Target, the tRNA threonylcarbamoyladenosine biosynthesis protein TsaE from a Chlamydiota bacterium (possibly a single domain): MIMKSYELNSVEETLSFGQDLAKQLPEGSILCFEGDLASGKTTMIKGIVSGMMDYPQDQVNSPTFVYLNIYEGDRIVYHFDLYRLEDPDEFLAMGFDELLDEGGVTCCIEWPERMAPYLPKPYIKVKLEHLGENRRLVTVLECGHEKI

Starting binder, a 125-residue nanobody: QVQLVESGGGSVQAGGSLRLSCAASGRTIKFLLAAWFRQAPGKERENVAVISLLNGKTYYAESVKGRFTISRDNAKNTVYLQMNSLKPEDTAVYYCAATQAVPIEPTLLENYNYWGQGTQVTVSS

Here is the predicted structure of the unmutated complex.
């Protein structure tokens, strides 16, 4: 509903932002992350997971060879990294749409444009931009409403 | 706490069949892939078969294709390996493995972080 932009000046601030965001998320939120490689998307997802549950932080990763990780503790987070997804129809063929349709589970999606025809609405967009050195601009926006 | 437990191993003559089972016990967690690996004495652990627990798609190592079938029973939270037309070279310890990830290369053992203790399969000529 409300667009908010924040400047983050370190990895620690990115983690803390993710932790605070997790406290504000409605149950079953779909978060779509925009940003270039090394923009801090996975670091923010680490923060979100740590804000929701006690989970080993060194196991929250986005290696380029994984489409989907589930982080499961007292809560569950689905973490999609679609960087290598070449055909959006493969998202359906792998059965990933069933996970999004479950509801009640927070989903973090990196490279959401790779699944564009199937991106559920509404979702929360988290955009990360480089501002130089360790500085980032994060913008959080609720998206996915139909035009009248 | 989650434990994978294999069963169904044993000794059989060449040409025979065995069915391995892998059950998850303890706290229920959501697995996305299950696999069988095997390790013969003095060799590296190798993938035998993979099944997606989301959509049931399967992969088989070339050495077992057409002879082995991986399957699942989601109601029992159990994965099976039906091994037919067994050969002496199939002799190994067979391990069940699972993961909460969908890797791009699902046959690599480093992509699995839940493992059973293994069950011995011995095929005599």
């Amino acid at each position: 509903m409300i667009m908010k932009s924040y400047e983050l000046n370190s990895v620690e601030e990115t983690l803390s932002f993710g932790q605070d965001l997790a406290k504000q998320l409605p149950e079953g939120s779909i978060l779509c992350f925009e940003g270039d490689l090394a923009s801090g998307k996975t670091t923010m997802i680490k923060g979100i997971v740590s804000g929701m549950m006690d989970y080993p932080q060194d196991q929250v990763n986005s290696p380029t060879f994984v489409y989907l990780n589930i982080y499961e503790g007292d809560r569950i987070v689905y973490h999609f990294d679609l960087y290598r997804l070449e055909d959006p129809d493969e998202f359906l063929a792998m059965g990933f749409d069933e996970l999004l349709d479950e509801g009640g589970v927070t989903c973090c999606i990196e490279w959401p444009e790779r699944m564009a025809p199937y991106l559920p609405k509404p979702y929360i967009k988290v955009k990360l931009e480089h501002l130089g050195e360790n500085r980032r601009l994060v913008t959080v926006l609720e998206c996915g409403h139909e035009k009248i | 706490q989650v434990q994978l437990v294999e069963s169904g191993g044993g000794s059989v003559q060449a040409g025979g069949s065995l069915r391995l089972s892998c059950a998850a016990s303890g706290r229920t967690i959501k697995f996305l892939l299950a696999a069988w690996f095997r390790q013969a004495p003095g060799k590296e652990r190798e993938n035998v078969a993979v099944i997606s627990l989301l959509n049931g798609k399967t992969y088989y190592a070339e050495s077992v294709k057409g002879r082995f079938t991986i399957s699942r029973d989601n109601a029992k939270n159990t994965v099976y390996l039906q091994m037919n037309s067994l050969k002496p070279e199939d002799t190994a310890v067979y391990y069940c493995a699972a993961t909460q990830a969908v890797p791009i290369e699902p046959t690599l053992l480093e992509n699995y972080n839940y493992w059973g203790q293994g069950t011995q399969v011995t095929v005599s000529s």

The site on the target comprised strand residues Y67 to I70, E72 and Y78, helical residues A93, M94, F96 and L99, and loop residues F65, V66, R84, G95 and E102. The binder's CDR3 ran along the target's F65 to I70 segment, CDR2 met the region from A93 to L99, and CDR1 lay by L68, I70, E72 and E102. Both chains are numbered sequentially, without an antibody scheme. All structures and binding effects here are computed estimates, which only experiments could confirm. Each candidate carried mutations to the binder and was compared with the incumbent, the best design up to that point.

The first candidate combined I29->H and L54->T, and was predicted to weaken binding. In CDR1, I29 had rested against the target's E72, which histidine only grazed. In CDR2, L54 had lain against the target's hydrophobic F96 and L99, whereas the shorter, more polar threonine met G95 instead. Losing that nonpolar contact was a plausible cost, though the mutations were not tested separately.

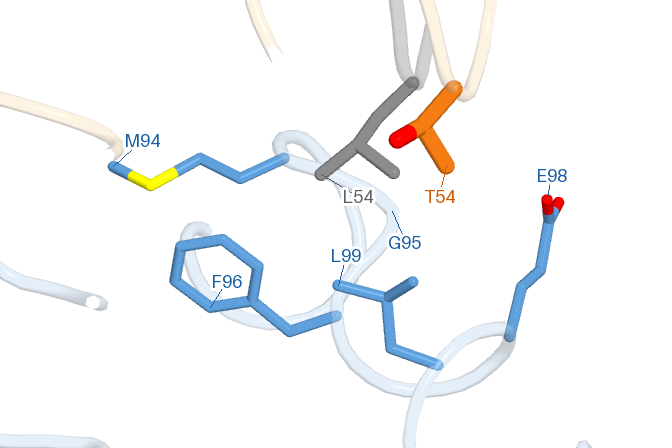
L54->T near the target's G95, F96 and L99, with the old side chain in gray, the new one in orange and target residues in blue. These views use one predicted model apiece and draw its polar contacts as dashes; the description keeps to bonds found in a majority of the models.

In the modelled complex, the A101->G, I104->E candidate bound far less favorably than the incumbent. It could not be placed reliably on the target. In CDR3, A101 had touched the target's N69, while I104 had hydrogen-bonded backbone to backbone with F65 and nestled against F65, Y67 and R84. Glutamate may have suited these aromatic neighbors poorly despite the nearby arginine, and glycine may have loosened the loop.

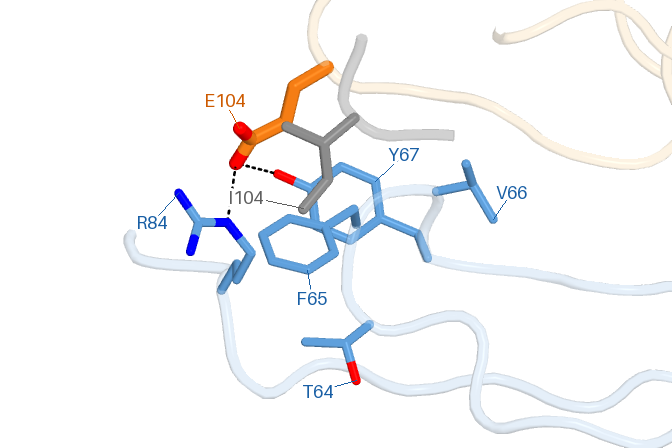
I104->E with the target's F65, V66, Y67 and R84.

For I29->V with N55->S, the prediction was a tighter binder than the incumbent. Valine kept only marginal contact with the target's E72. In CDR2, N55 had hydrogen-bonded to the target's A93 backbone; serine instead sat against M94, and the binder's L54 gained contact with G95. The smaller residue may have let CDR2 settle more comfortably, although either mutation could have been responsible. Both were carried forward.

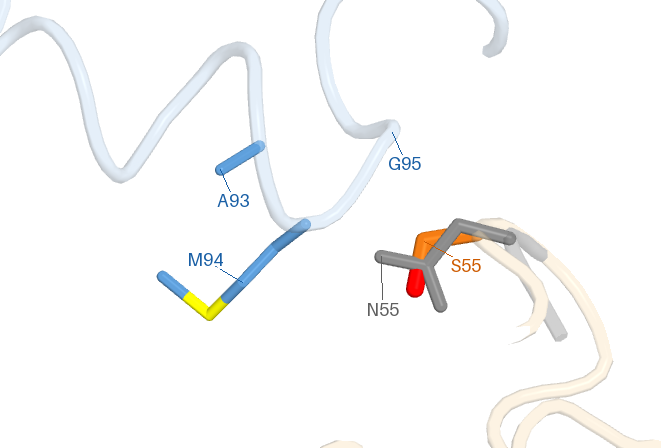
N55->S beside the target's A93, M94 and G95.

After L32->G and I104->L, the binder showed a computed gain in affinity. Glycine gave up the CDR1 leucine's contact with the target's L68 and scarcely reached I70. L104 kept the backbone bond to F65 and the contacts with F65, V66, Y67 and R84 that isoleucine had made in the incumbent. The binder's K30 shifted from the target's I70 to Y78, and L54 lost its contact with G95. These contacts did not readily explain the gain. This candidate became the incumbent.

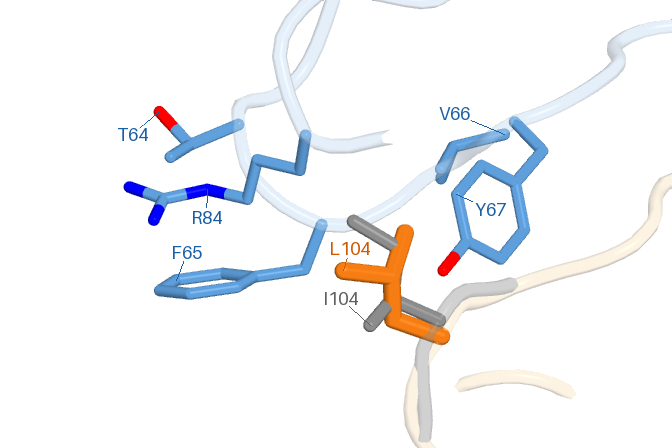
I104->L among the target's F65, V66, Y67 and R84.

The next pair, S55->D and P103->S, was predicted to impair binding severely. No dependable binding arrangement emerged. S55 had adjoined the target's M94, and P103 in CDR3 had only brushed F65 and V66. Proline restricts the backbone, so it may have mattered more for the shape of the loop than for direct contact. Aspartate also brought a charge beside a nonpolar methionine.

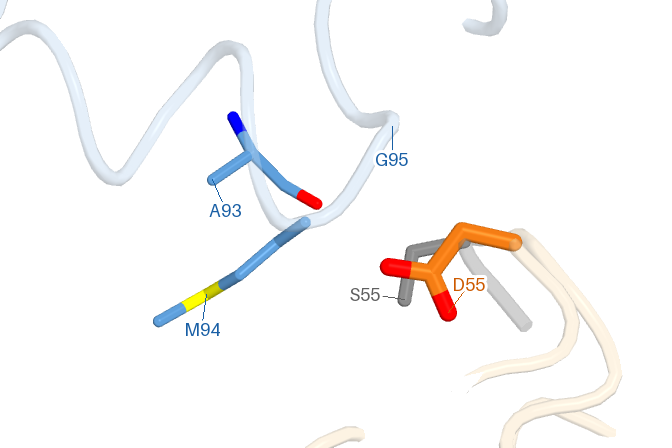
S55->D near the target's A93, M94 and G95.

Another candidate joined L54->R to V102->I, which was expected to hurt binding greatly. Its position on the target was uncertain. The binder's V102 had formed backbone hydrogen bonds with the target's Y67 and L68, with its side chain against L68 and F96. Since L54 also touched F96, both mutations altered the same hydrophobic patch, one adding charge and the other a little bulk.

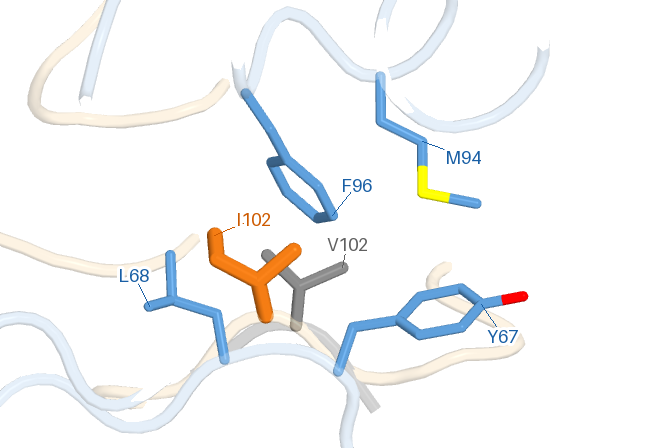
V102->I with the target's Y67, L68, M94 and F96.

Modelled with the target, the S55->G, L104->S candidate bound less favorably than the incumbent. Glycine only skimmed the target's M94 and G95, where serine had rested on M94. S104 retained the backbone bond to F65 and added another hydrogen bond to that backbone, but of leucine's close-fitting neighbors it kept only Y67. The extra polar bond apparently did not repay the contact lost at these positions.

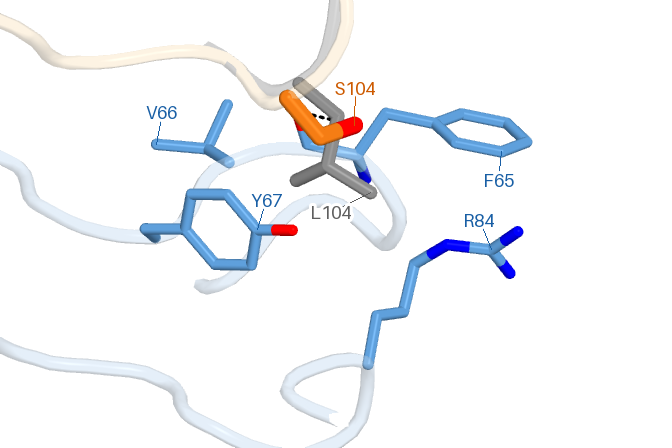
L104->S with the target's F65, V66, Y67 and R84.

With L54->R and V102->M, the predicted outcome was a much looser binder. The complex could not be modelled with confidence. Arginine again replaced the leucine that had met the target's F96 and L99, while a long, flexible methionine replaced the compact valine by L68 and F96. The recurrence cast suspicion on arginine, but it had been paired with a change at position 102 each time.

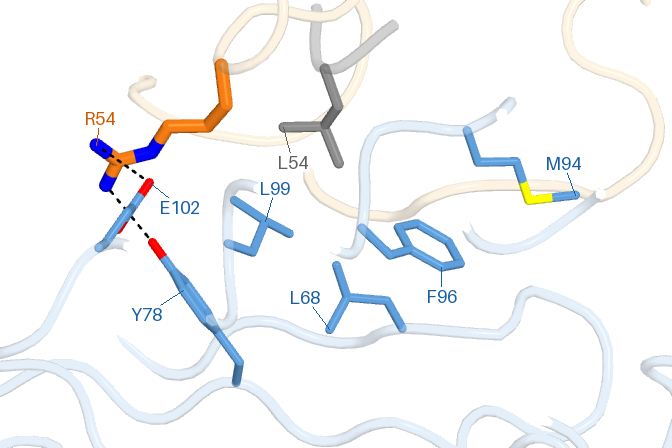
L54->R near the target's L68, F96, L99 and E102.

Following L54->Y and V102->A, computed affinity fell far below the incumbent's. No trustworthy placement was found. Tyrosine put a broad ring where leucine had fitted against the target's F96 and L99, and alanine offered less surface toward L68 and F96 than valine had. Neither added a charge, which suggested that this patch was also sensitive to side-chain shape.

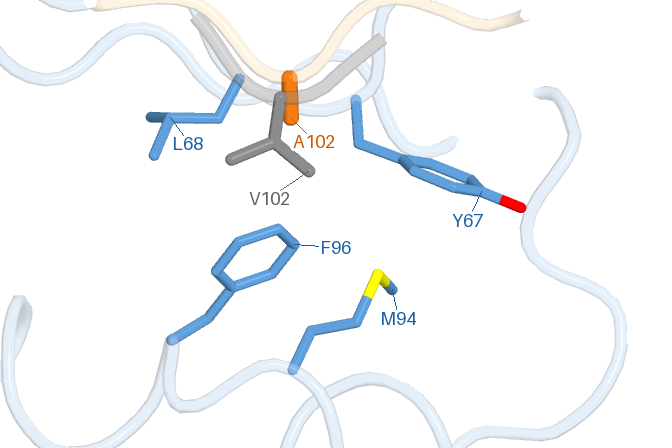
V102->A, laid onto the earlier design's pose, with the target's Y67, L68, M94 and F96.

The pairing of S55->E with L104->M was predicted to impair binding. Glutamate kept serine's contact with the target's M94 and also reached G95, so a charge at position 55 did not by itself prevent docking. Methionine preserved the backbone bond to F65 and contact with F65, Y67 and R84, but lost V66. The salt bridge from the binder's K30 to the target's E102 also disappeared, and either loss may have contributed.

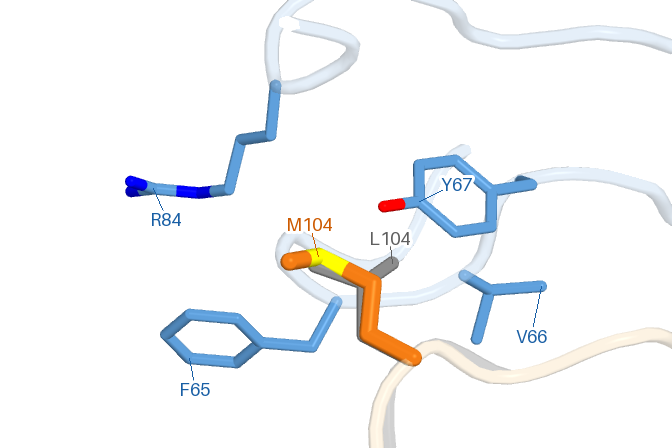
L104->M among the target's F65, V66, Y67 and R84.

A further candidate carried S52->W and L104->G, and was expected to damage binding badly. Its docking was unresolved. S52 in CDR2 had made only faint contact with the target's M94, and tryptophan may have been too large there. Glycine removed the entire side chain that had met F65, V66, Y67 and R84, probably making CDR3 more flexible as well.

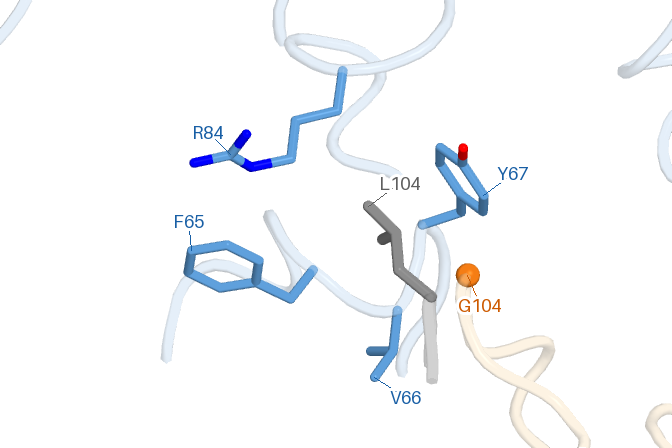
L104->G with the target's F65, V66, Y67 and R84.

In the computed complex, the F31->Y, A101->K candidate bound about as favorably as the incumbent, which was retained. Position 31 in CDR1 hardly reached the target's I70 with either aromatic residue. A101 had by then only light contact with V66, L68 and N69, and lysine lay against V66. Both positions seemed peripheral enough to accommodate these side chains without clear benefit.

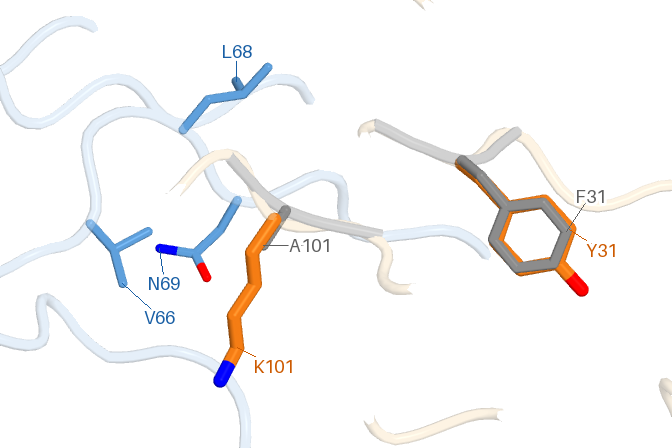
A101->K and F31->Y, with the target's V66, L68 and N69.

For V29->F together with L54->K, the prediction was far weaker binding. The binder had no well-defined place on the target. V29 had only grazed the target's E72, and phenylalanine added considerable bulk there. Lysine put a charge where L54 had met F96 and L99. With V102 unchanged this time, the result strengthened the case for leucine at position 54, although F29 could also have been responsible.

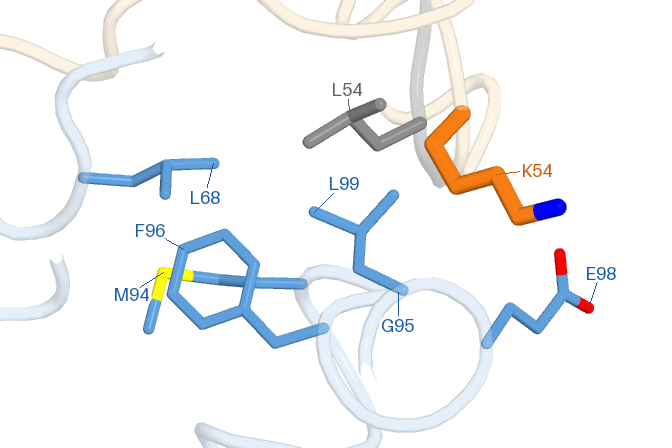
L54->K, laid onto the earlier design's pose, near the target's G95, F96, E98 and L99.

After G32->N and S55->Q, the binder showed a large predicted loss of affinity. Its orientation could not be established. G32 had been just within reach of the target's I70, and S55 had touched M94; both mutations put larger, polar amides by these nonpolar residues. Size alone was an unlikely explanation, since earlier designs had docked with leucine at 32 or glutamate at 55.

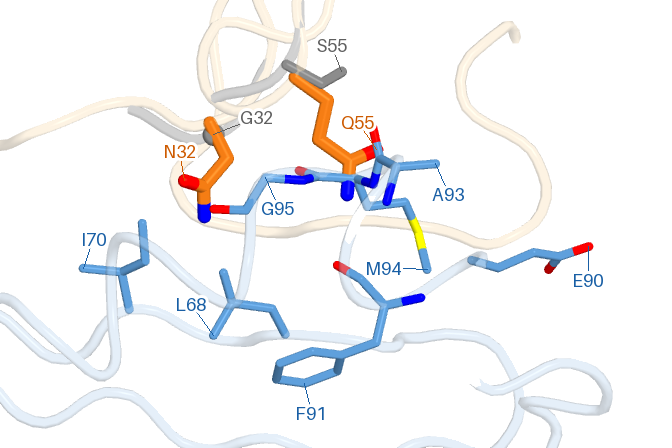
S55->Q and G32->N, laid onto the earlier design's pose, with the target's L68, I70, A93 and M94.

The combination of K57->V and A101->V was predicted to impair binding sharply. Position 57 in CDR2 remained in slight contact with the target's A93. V101 pressed against V66 and N69, which alanine had only brushed, and the binder's K30 regained I70. However, L54 lost the target's F96, S55 lost M94, and Q100 lost its hydrogen bond to E72. One or both valines may have shifted the binder, trading established contacts for less useful ones.

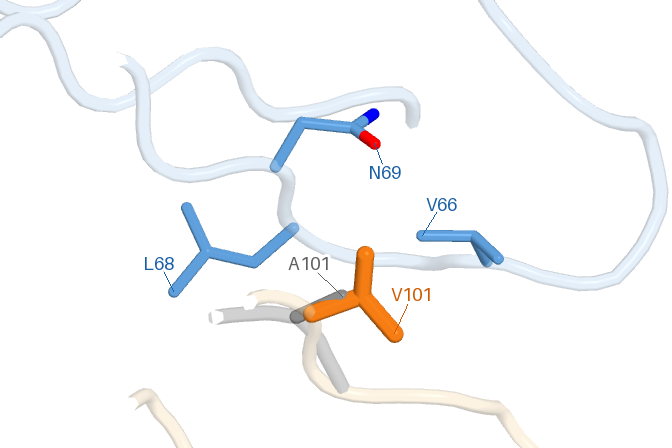
A101->V with the target's V66, L68 and N69.

The best design overall carried I29->V, L32->G, N55->S and I104->L. It was predicted to bind far better than the starting nanobody, with a confidently modelled interface.

Final sequence: QVQLVESGGGSVQAGGSLRLSCAASGRTVKFGLAAWFRQAPGKERENVAVISLLSGKTYYAESVKGRFTISRDNAKNTVYLQMNSLKPEDTAVYYCAATQAVPLEPTLLENYNYWGQGTQVTVSS

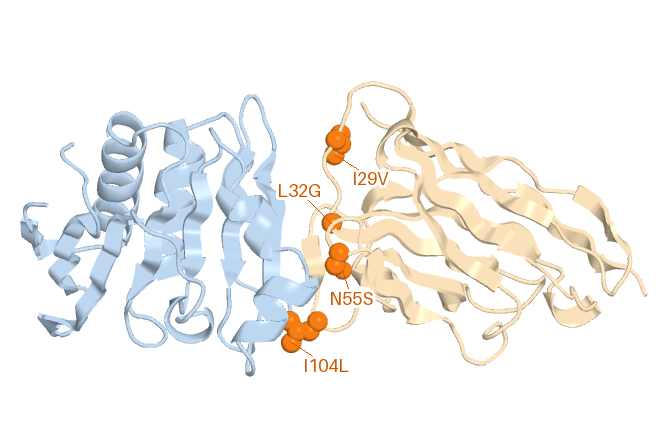
The whole final complex, with the target in pale blue, the binder in pale orange and side chains that differ from the start as orange spheres.

The predictions favored a binder whose CDR3 backbone paired with the target, Q100 with I70, V102 with Y67 and L68, and L104 with F65. On the hydrophobic surface they favored aliphatic side chains: valine at 102 against the target's L68 and F96, leucine at 54 against F96 and L99, and leucine at 104 against F65, V66, Y67 and R84. The favored polar contacts came from the binder's Q100, hydrogen-bonded to the target's E72, and K30, which bonded to E72 through the backbone, lay against Y78 and formed a salt bridge with E102. Serine at 55 and glycine at 32 accompanied the predicted gains.

The predictions argued against charged or aromatic residues at 54, resizing 102, small or acidic residues at 104, replacing P103, and additions at 101 that came at the expense of other contacts. Because every candidate carried a pair of mutations, these preferences remained inferences about individual positions.